User: Here are a DUF4242 domain-containing protein from bacteria and a minibinder designed against it. How does the design sit?

Target: MPTFIIERDVPGADKLSQDDLCALSAKSNAVVADLGVPYTWITSYVAGDKLYCVHEAPSADVIREHAERGGFPANRITEVAAVIGPSTASQGRGK

Starting design: DEDEFFRIADELKDELRELVKEFAKKKKDKDFKKEAKKAMKKKLKEFEKKHKGISPILFEMVFLSALEELERLANQ

Predicted complex (target, then binder):
């Protein structure tokens, strides 16, 4: 199942309180549970005025549906081609 | 807290999307996008004023999601 990075423009994102982040996270989890298709929210990074979210989903259309149901911006949706890290140099290929 | 955010965020989301649909019927008017944005901002301010316990950042997030839909319709 493809992995996507979703960039979301949220002015003031790095000023969201822990309570705000909990509420946002609970909303995303509720949407995932209700989609009716395989979908995994892997992680999100909150940095500056943006969210960088990593999801596994059948297609970008499903990523967009999650965003629409949740009330989340989805300004750029990009399929992940590869995941690399320090150990990739030793393995000959990434995981 | 989380339940209140869910309900109110969904209310704002639904109301903004209804405005987008309503103004999309006026797509031939060259100012439809500008007028839609104006109506959507008015709705956002009403929610921010009525629900001060919810972060304005989260309200703006919901607004920007609906604005993306308006921009997509404007480009069709």
């Amino acid at each position: 199942m493809p992995t996507f990075i979703i960039e979301r423009d949220v002015p003031g994102a790095d000023k969201l309180s822990q309570d705000d982040l909990c509420a946002l996270s609970a909303k995303s989890n509720a949407v995932v549970a209700d989609l009716g298709v395989p979908y995994t929210w892997i992680t999100s990074y909150v940095a500056g005025d943006k969210l960088y979210c990593v999801h596994e989903a059948p297609s970008a259309d499903v990523i967009r549906e999650h965003a629409e149901r949740g009330g989340f911006p989805a300004n750029r949706i990009t399929e992940v081609a590869a995941v690399i890290g320090p150990s990739t140099a030793s393995q000959g290929r990434g995981k | 807290d989380e339940d209140e955010f869910f309900r109110i965020a969904d209310e704002l989301k639904d109301e903004l999307r209804e405005l987008v649909k309503e103004f999309a019927k006026k797509k031939k008017d060259k100012d439809f996008k500008k007028e839609a944005k104006k109506a959507m901002k008015k709705k956002l301010k009403e929610f921010e004023k009525k629900h001060k316990g919810i972060s304005p950042i989260l309200f703006e997030m919901v607004f920007l999601s609906a604005l993306e839909e308006l921009e997509r319709l404007a480009n069709q």

Reply: The structures and effects here all come from prediction, with no binding measurements behind them.

In binder helix 1, E2, F5 and F6 lie along the target helix bearing A23, A26, K27 and A30. Binder D10 forms a salt bridge with target K27, while binder K13 and R17 reach target R69 and E68. In helix 3, binder I57, L58 and M61 cover a largely nonpolar patch including target V10, L16, L24, F72 and P73. Binder S65 and E68 hydrogen-bond to the target backbone between F72 and N75.

User: What does the binder mutation pair F5Y+K13I do?

Reply: Predicted affinity is higher, so this becomes the parent, the design that further mutations build on. In helix 1, Y5 keeps the phenylalanine's contact with target A23. Position 13 moves from target R69 to G70 and G71. Isoleucine may suit the exposed backbone of those glycines, and it removes a positive charge beside an arginine, though neither mutation is tested alone.

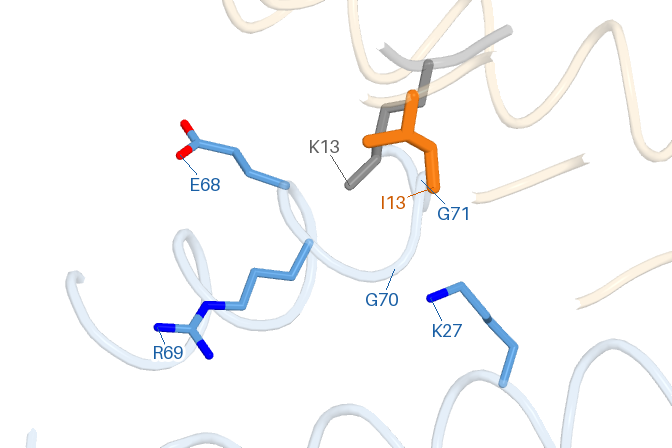
K13I near target R69, G70 and G71, with the old side chain gray, the new one orange and target residues blue. Here and below, any dashes link polar atoms that lie close in one sampled model; some don't hold up in repeat predictions, and the text doesn't count them.

User: And D1S+E2T+E68N on that parent?

Reply: Again predicted affinity is higher, and these mutations are carried forward too. Binder position 1 has no stable contact either way, and T2 stays against target A23. In helix 3, N68 keeps the hydrogen bond to target A74's backbone but gives up P73 and N75. Lost contacts hardly explain a gain; shedding negative charge might contribute.

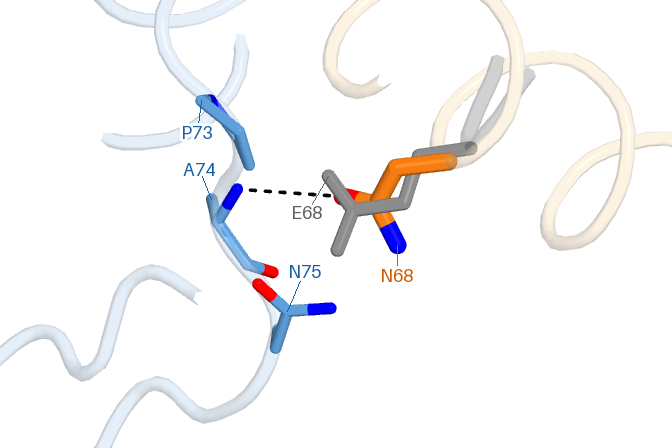
E68N beside target P73, A74 and N75.

User: What about F6E+R17W+S65I?

Reply: Predicted affinity is far lower, and the parent stays. Binder E6 retains target K27 but loses the alanines that the ring covered. W17 cannot form arginine's salt bridge with target E68. I65 lacks the serine hydroxyl, and the parent's hydrogen bonds to the backbone of target A67 and F72 disappear. Any of these could contribute.

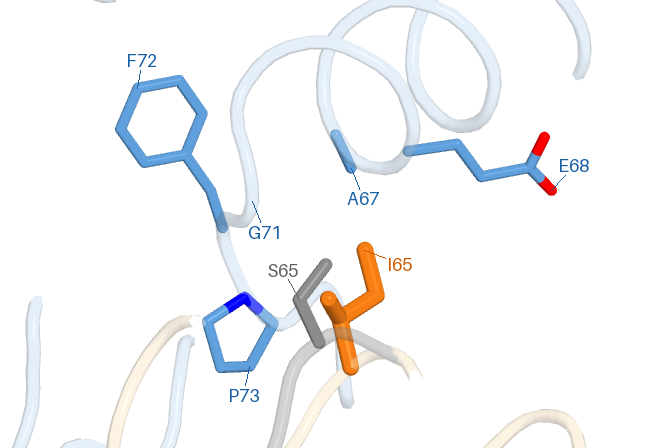
S65I among target A67, E68, G71, F72 and P73.

User: How does F6H+I57L+L58F fare?

Reply: It has much lower predicted affinity, with no reliable placement on the target. In the parent, binder F6 covers target A26, K27 and A30, while I57 and L58 meet at target L16. A more polar ring and a reshaped hydrophobic pair may disturb both helices' footing.

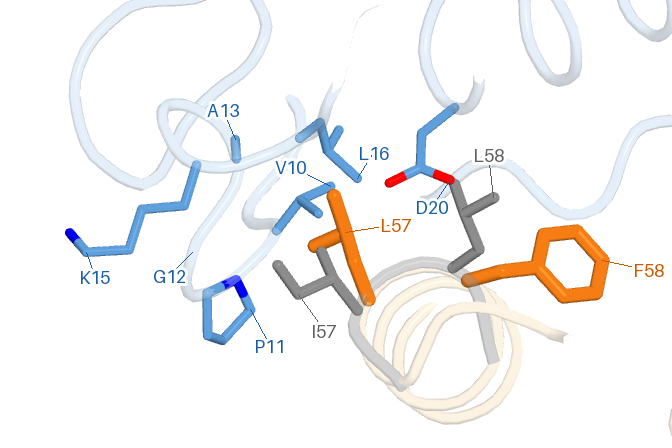
I57L+L58F laid onto the parent's pose, near target G12, K15, L16 and D20.

User: Next is E60D+E69I, both in helix 3.

Reply: Predicted affinity is about the same, so neither is kept. Binder E60 only grazes target P11, and D60 makes no lasting contact. I69 still touches target E68 without the like-charge repulsion, but binder R17 loses its salt bridge there, possibly offsetting that relief.

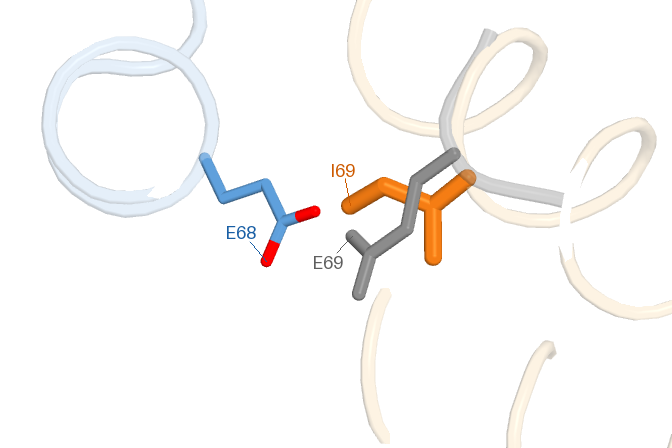
E69I beside target E68.

User: What happens with T2S+F6H+E69D?

Reply: Predicted affinity is far lower, and the model cannot settle on a pose. Binder S2 drops a methyl group near target A23, and D69 keeps the negative charge near target E68. F6H recurs from the other unplaced variant, suggesting that histidine suits the alanine-rich surface poorly, though it is never isolated.

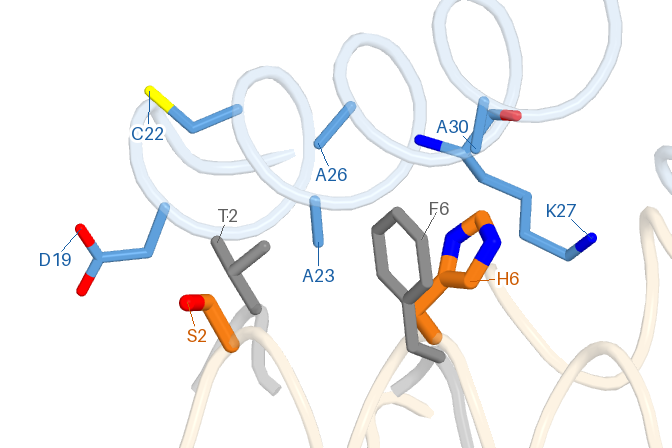
F6H+T2S laid onto the parent's pose, near target A23, A26, K27 and A30.

User: And I13L+E69K?

Reply: There is little change in predicted affinity, and the parent stands. Binder L13 reaches only target G71, where isoleucine also met R69 and G70. K69 turns repulsion into a salt bridge with target E68, but binder R17 loses its own, so one pairing may simply replace another.

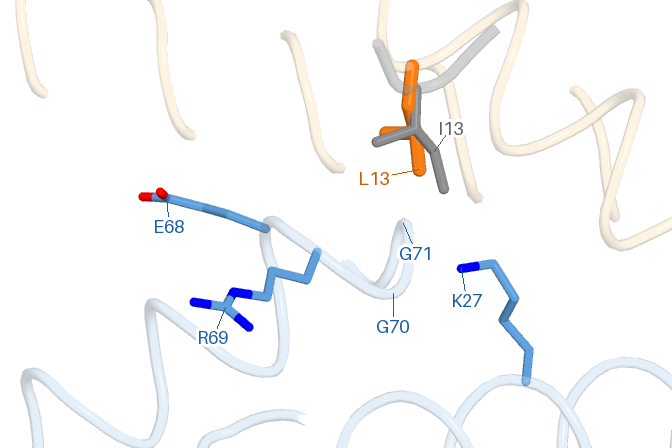
I13L near target R69, G70 and G71.

User: What does T2V+R17K+E69V give?

Reply: Predicted affinity stays roughly level. Binder V2 adds target C22 to its contact with A23, and V69 touches target E68 without a charge. K17 no longer holds that glutamate, so the arginine's salt bridge appears dispensable here.

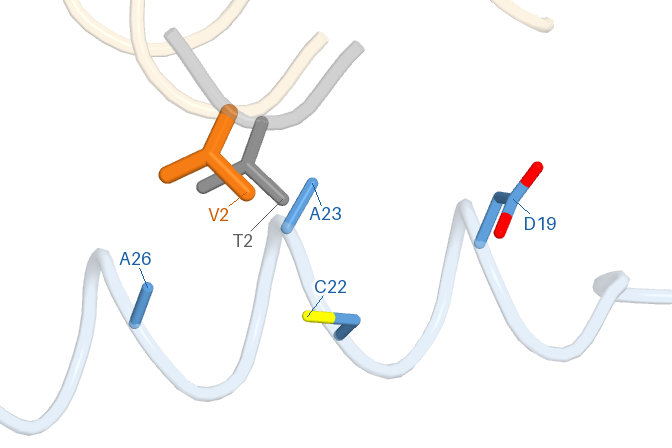
T2V beside target C22 and A23.

User: How about I13Y+E60L?

Reply: This round, predicted affinity is much lower. Binder Y13 hydrogen-bonds to target E68's backbone but leaves R69 and G70, and L60 settles against target P11. Meanwhile binder L64 loses P11, and binder S65 and N68 lose hydrogen bonds to target A67 and A74. The new side chains may be nudging helix 3 out of place.

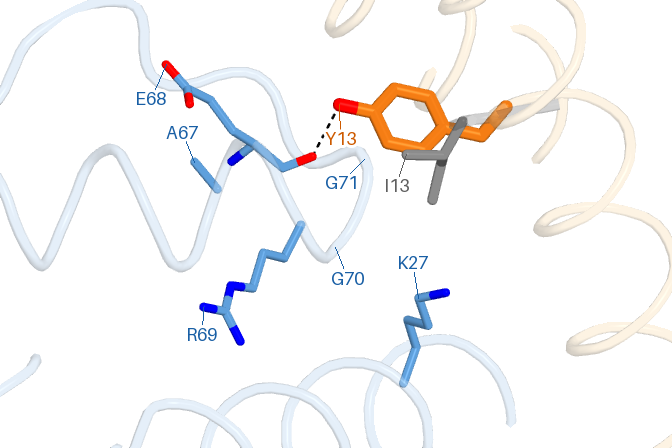
I13Y near target E68, R69, G70 and G71.

User: What about Y5F+M61K?

Reply: Far lower predicted affinity results, without a dependable pose. Y5F restores the starting residue, which also touched target A23. M61K is the likelier cause, since it puts a charge where methionine nestles among target V10, F72 and P73, and burying an unpaired charge is costly.

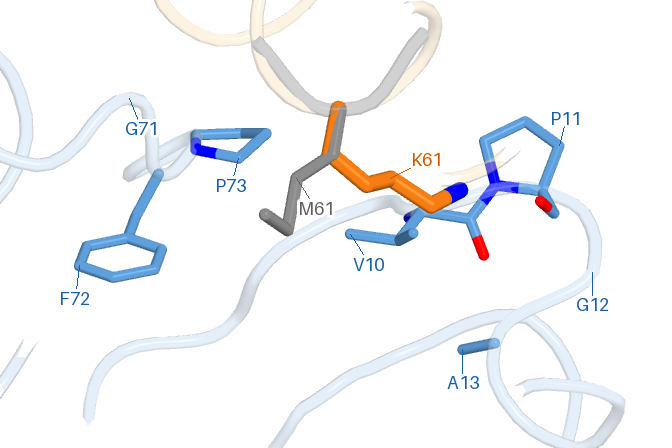
M61K laid onto the parent's pose, near target V10, F72 and P73.

User: And T2Y+I57V+L58F?

Reply: Predicted affinity is lower. Binder Y2 spreads onto target C22 and A26, but helix 3 gives up ground. The smaller V57 keeps target L16 and loses G12 and K15, while F58 keeps L24 and loses L16 and D20. Shape seems to matter here as well as hydrophobicity.

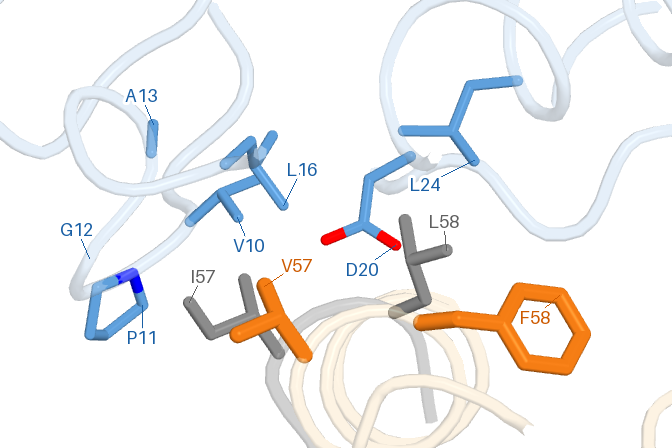
I57V+L58F near target G12, L16, D20 and L24.

User: What comes of Y5L+M61K+S65Y?

Reply: Predicted affinity is much lower, and no trustworthy complex emerges. Binder L5 removes the ring beside target A23, K61 again brings charge to the nonpolar patch, and Y65 puts a bulky ring where serine fits against the target backbone. This strengthens the suspicion of M61K without separating it from the others.

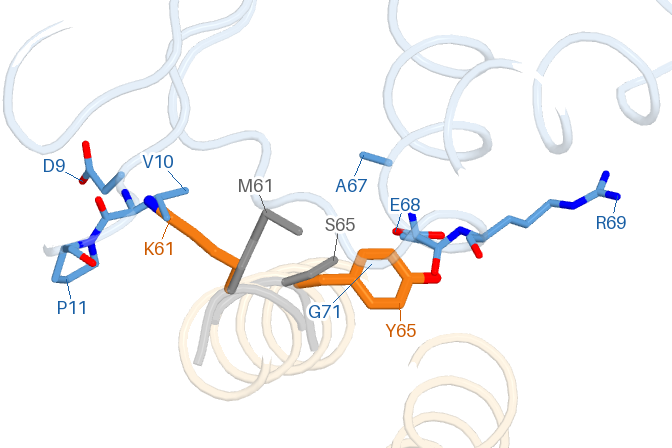
S65Y+M61K laid onto the parent's pose, near target V10, A67 and G71.

User: How does D10E+S65K turn out?

Reply: It comes out lower in predicted affinity. Binder E10 preserves the salt bridge with target K27. K65 lies along target A67, E68 and G71 to P73 but lacks serine's backbone hydrogen bonds, and binder N68 loses its bond to target A74. Position 65 therefore looks the more likely cause.

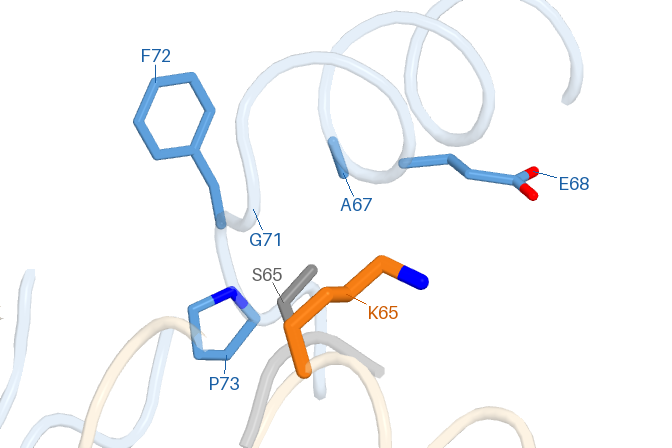
S65K among target A67, E68, G71, F72 and P73.

User: What about T2V+R17K, keeping binder E69?

Reply: Predicted affinity is essentially unchanged. Binder V2 again gains target C22, and K17 again lets go of target E68. The outcome matches the version with E69V, so removing that charge appears to add little.

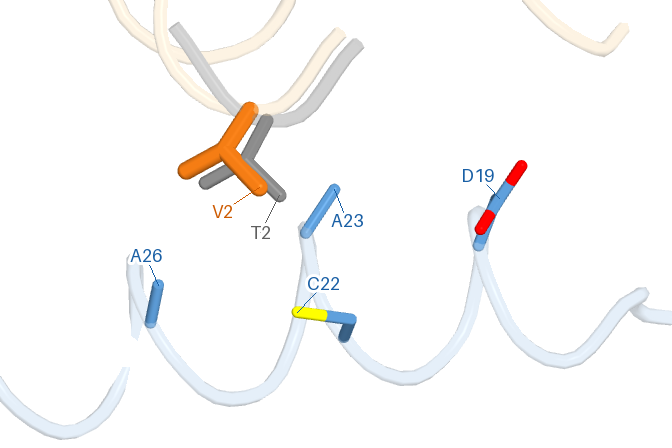
T2V near target C22, A23 and A26.

User: And I57Y+M61L?

Reply: Here predicted affinity is lower. Binder L61 keeps methionine's partners and adds target L24, whereas Y57 holds only target L16, losing G12 and K15 as valine did. Helix 1 also sheds contacts with target A23, G70 and E68. The tyrosine is the more plausible culprit, though this pair cannot show that.

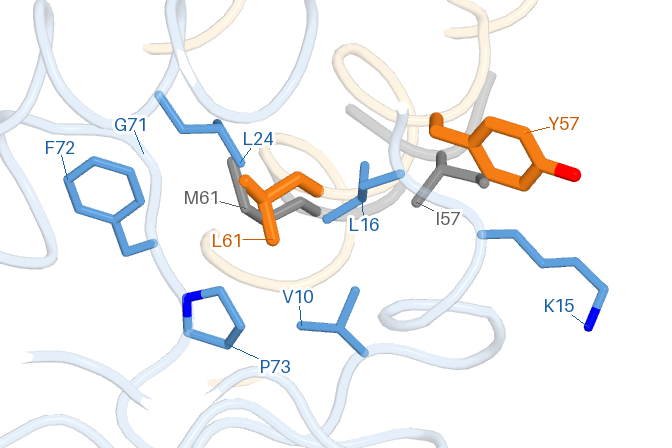
M61L+I57Y near target V10, K15, L16, L24, F72 and P73.

User: What does L58I+R72Q do?

Reply: It gives lower predicted affinity. Binder I58, branched nearer the backbone than leucine, keeps target D20 but misses L16 and L24. Further along helix 3, Q72 removes a like charge near target R64 but also the salt bridge with target E68. Either loss could matter.

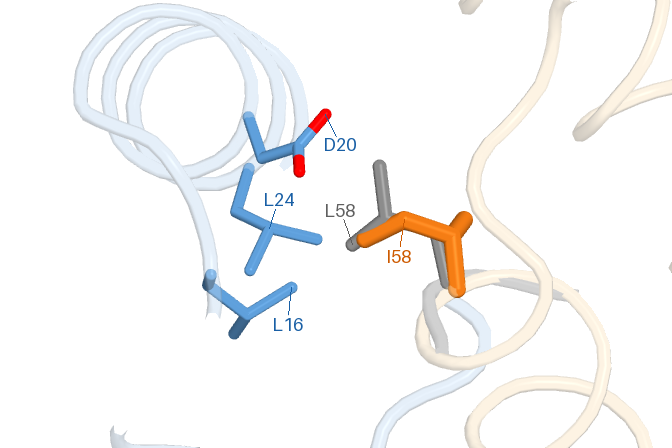
L58I beside target L16, D20 and L24.

User: How about T2V+E69V?

Reply: Predicted affinity hardly moves. Binder V2 touches target C22 and A23, and V69 replaces a like charge against target E68 with a neutral contact. Both positions seem tolerant, and the parent is retained.

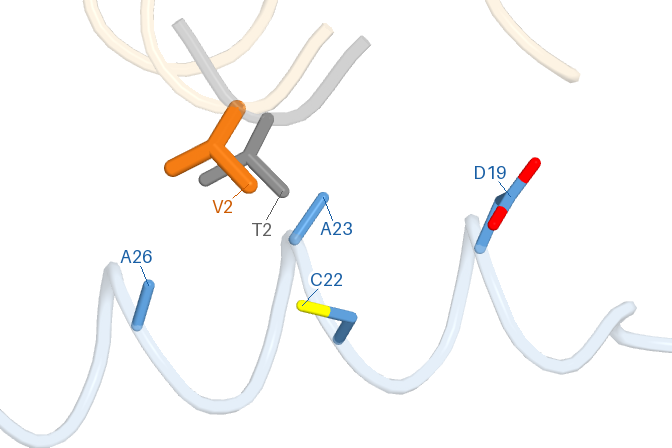
T2V alongside target C22 and A23.

User: And F6M+D10E+R17Y?

Reply: The predicted affinity is comparable to the parent's. Binder M6 covers target A26 and K27, though not A30. E10 merely brushes target K27, and Y17 touches target E68 without a charge pairing. These salt bridges appear optional, and methionine may supply enough nonpolar surface at position 6.

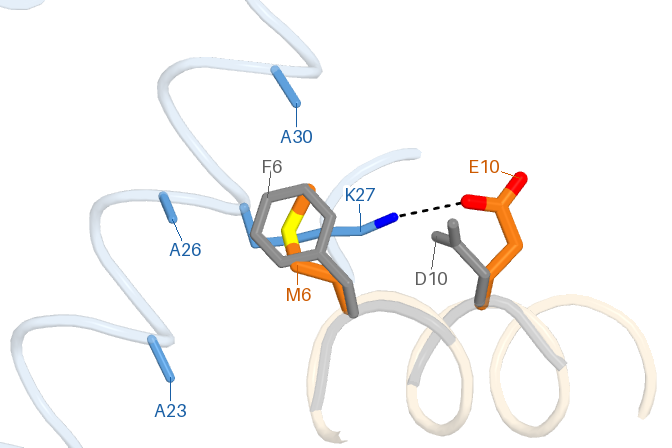
F6M+D10E near target A26, K27 and A30.

User: What happens with T2I+L58K+N68Q?

Reply: Predicted affinity is lower. Binder I2 stays on target A23, and Q68 adds contact with target P73 and a hydrogen bond to N75. K58 gains a salt bridge with target D20 but leaves L16. Plausibly, the new polar contacts do not repay the lost hydrophobic packing.

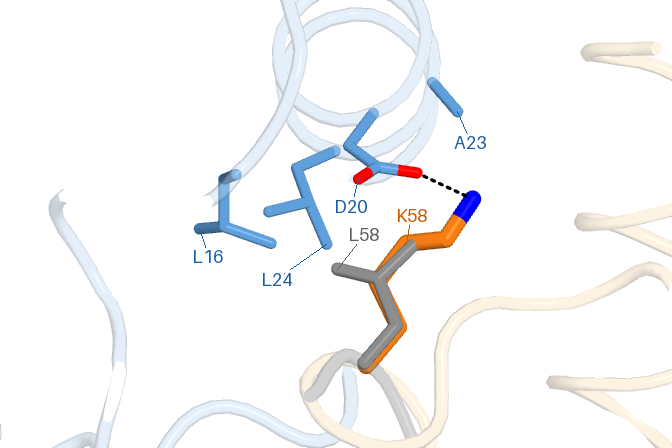
L58K beside target L16, D20 and L24.

User: Which design is best overall?

Reply: The parent from round two, carrying D1S+E2T+F5Y+K13I+E68N. Its predicted affinity is higher than the starting design's, and its interface is modelled with confidence.

Final design: STDEYFRIADELIDELRELVKEFAKKKKDKDFKKEAKKAMKKKLKEFEKKHKGISPILFEMVFLSALNELERLANQ

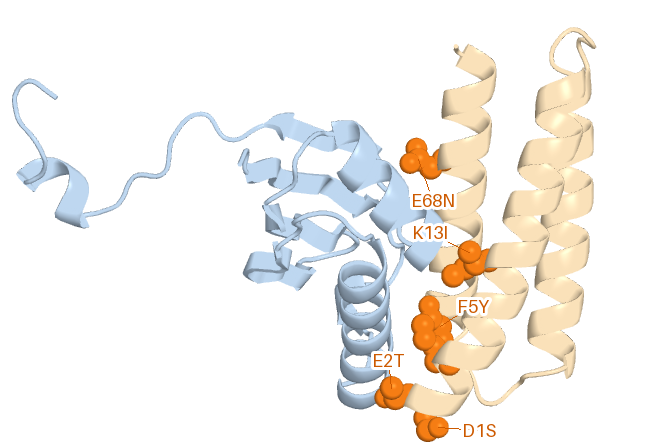
The final complex, with the target pale blue, the binder pale orange and side chains that differ from the start as orange spheres.

User: So what does this target want from a binder?

Reply: Because the mutations come in groups, single-position preferences are inferences. The predictions favor a hydrophobic core on binder helix 3: I57 against target G12, K15 and L16, L58 across target L16 and L24, and M61 among target V10, F72 and P73. Beside it, they favor small, polar S65 hydrogen-bonding to the target backbone, with N68 reaching target A74.

On helix 1, they favor a nonpolar side chain at position 6, phenylalanine or perhaps methionine, over target A26 and K27. Position 13 suits isoleucine or leucine near target G71, and Y5 and a modest neutral residue at position 2 suit target A23.

Binder positions 10, 17 and 69 tolerate changes, and rearranging their charge pairings brings no predicted gain. The predictions argue against lysine at 58 or 61, reshaping the 57 and 58 pair, histidine or glutamate at 6, larger residues at 65, and tyrosine at 13 combined with leucine at 60.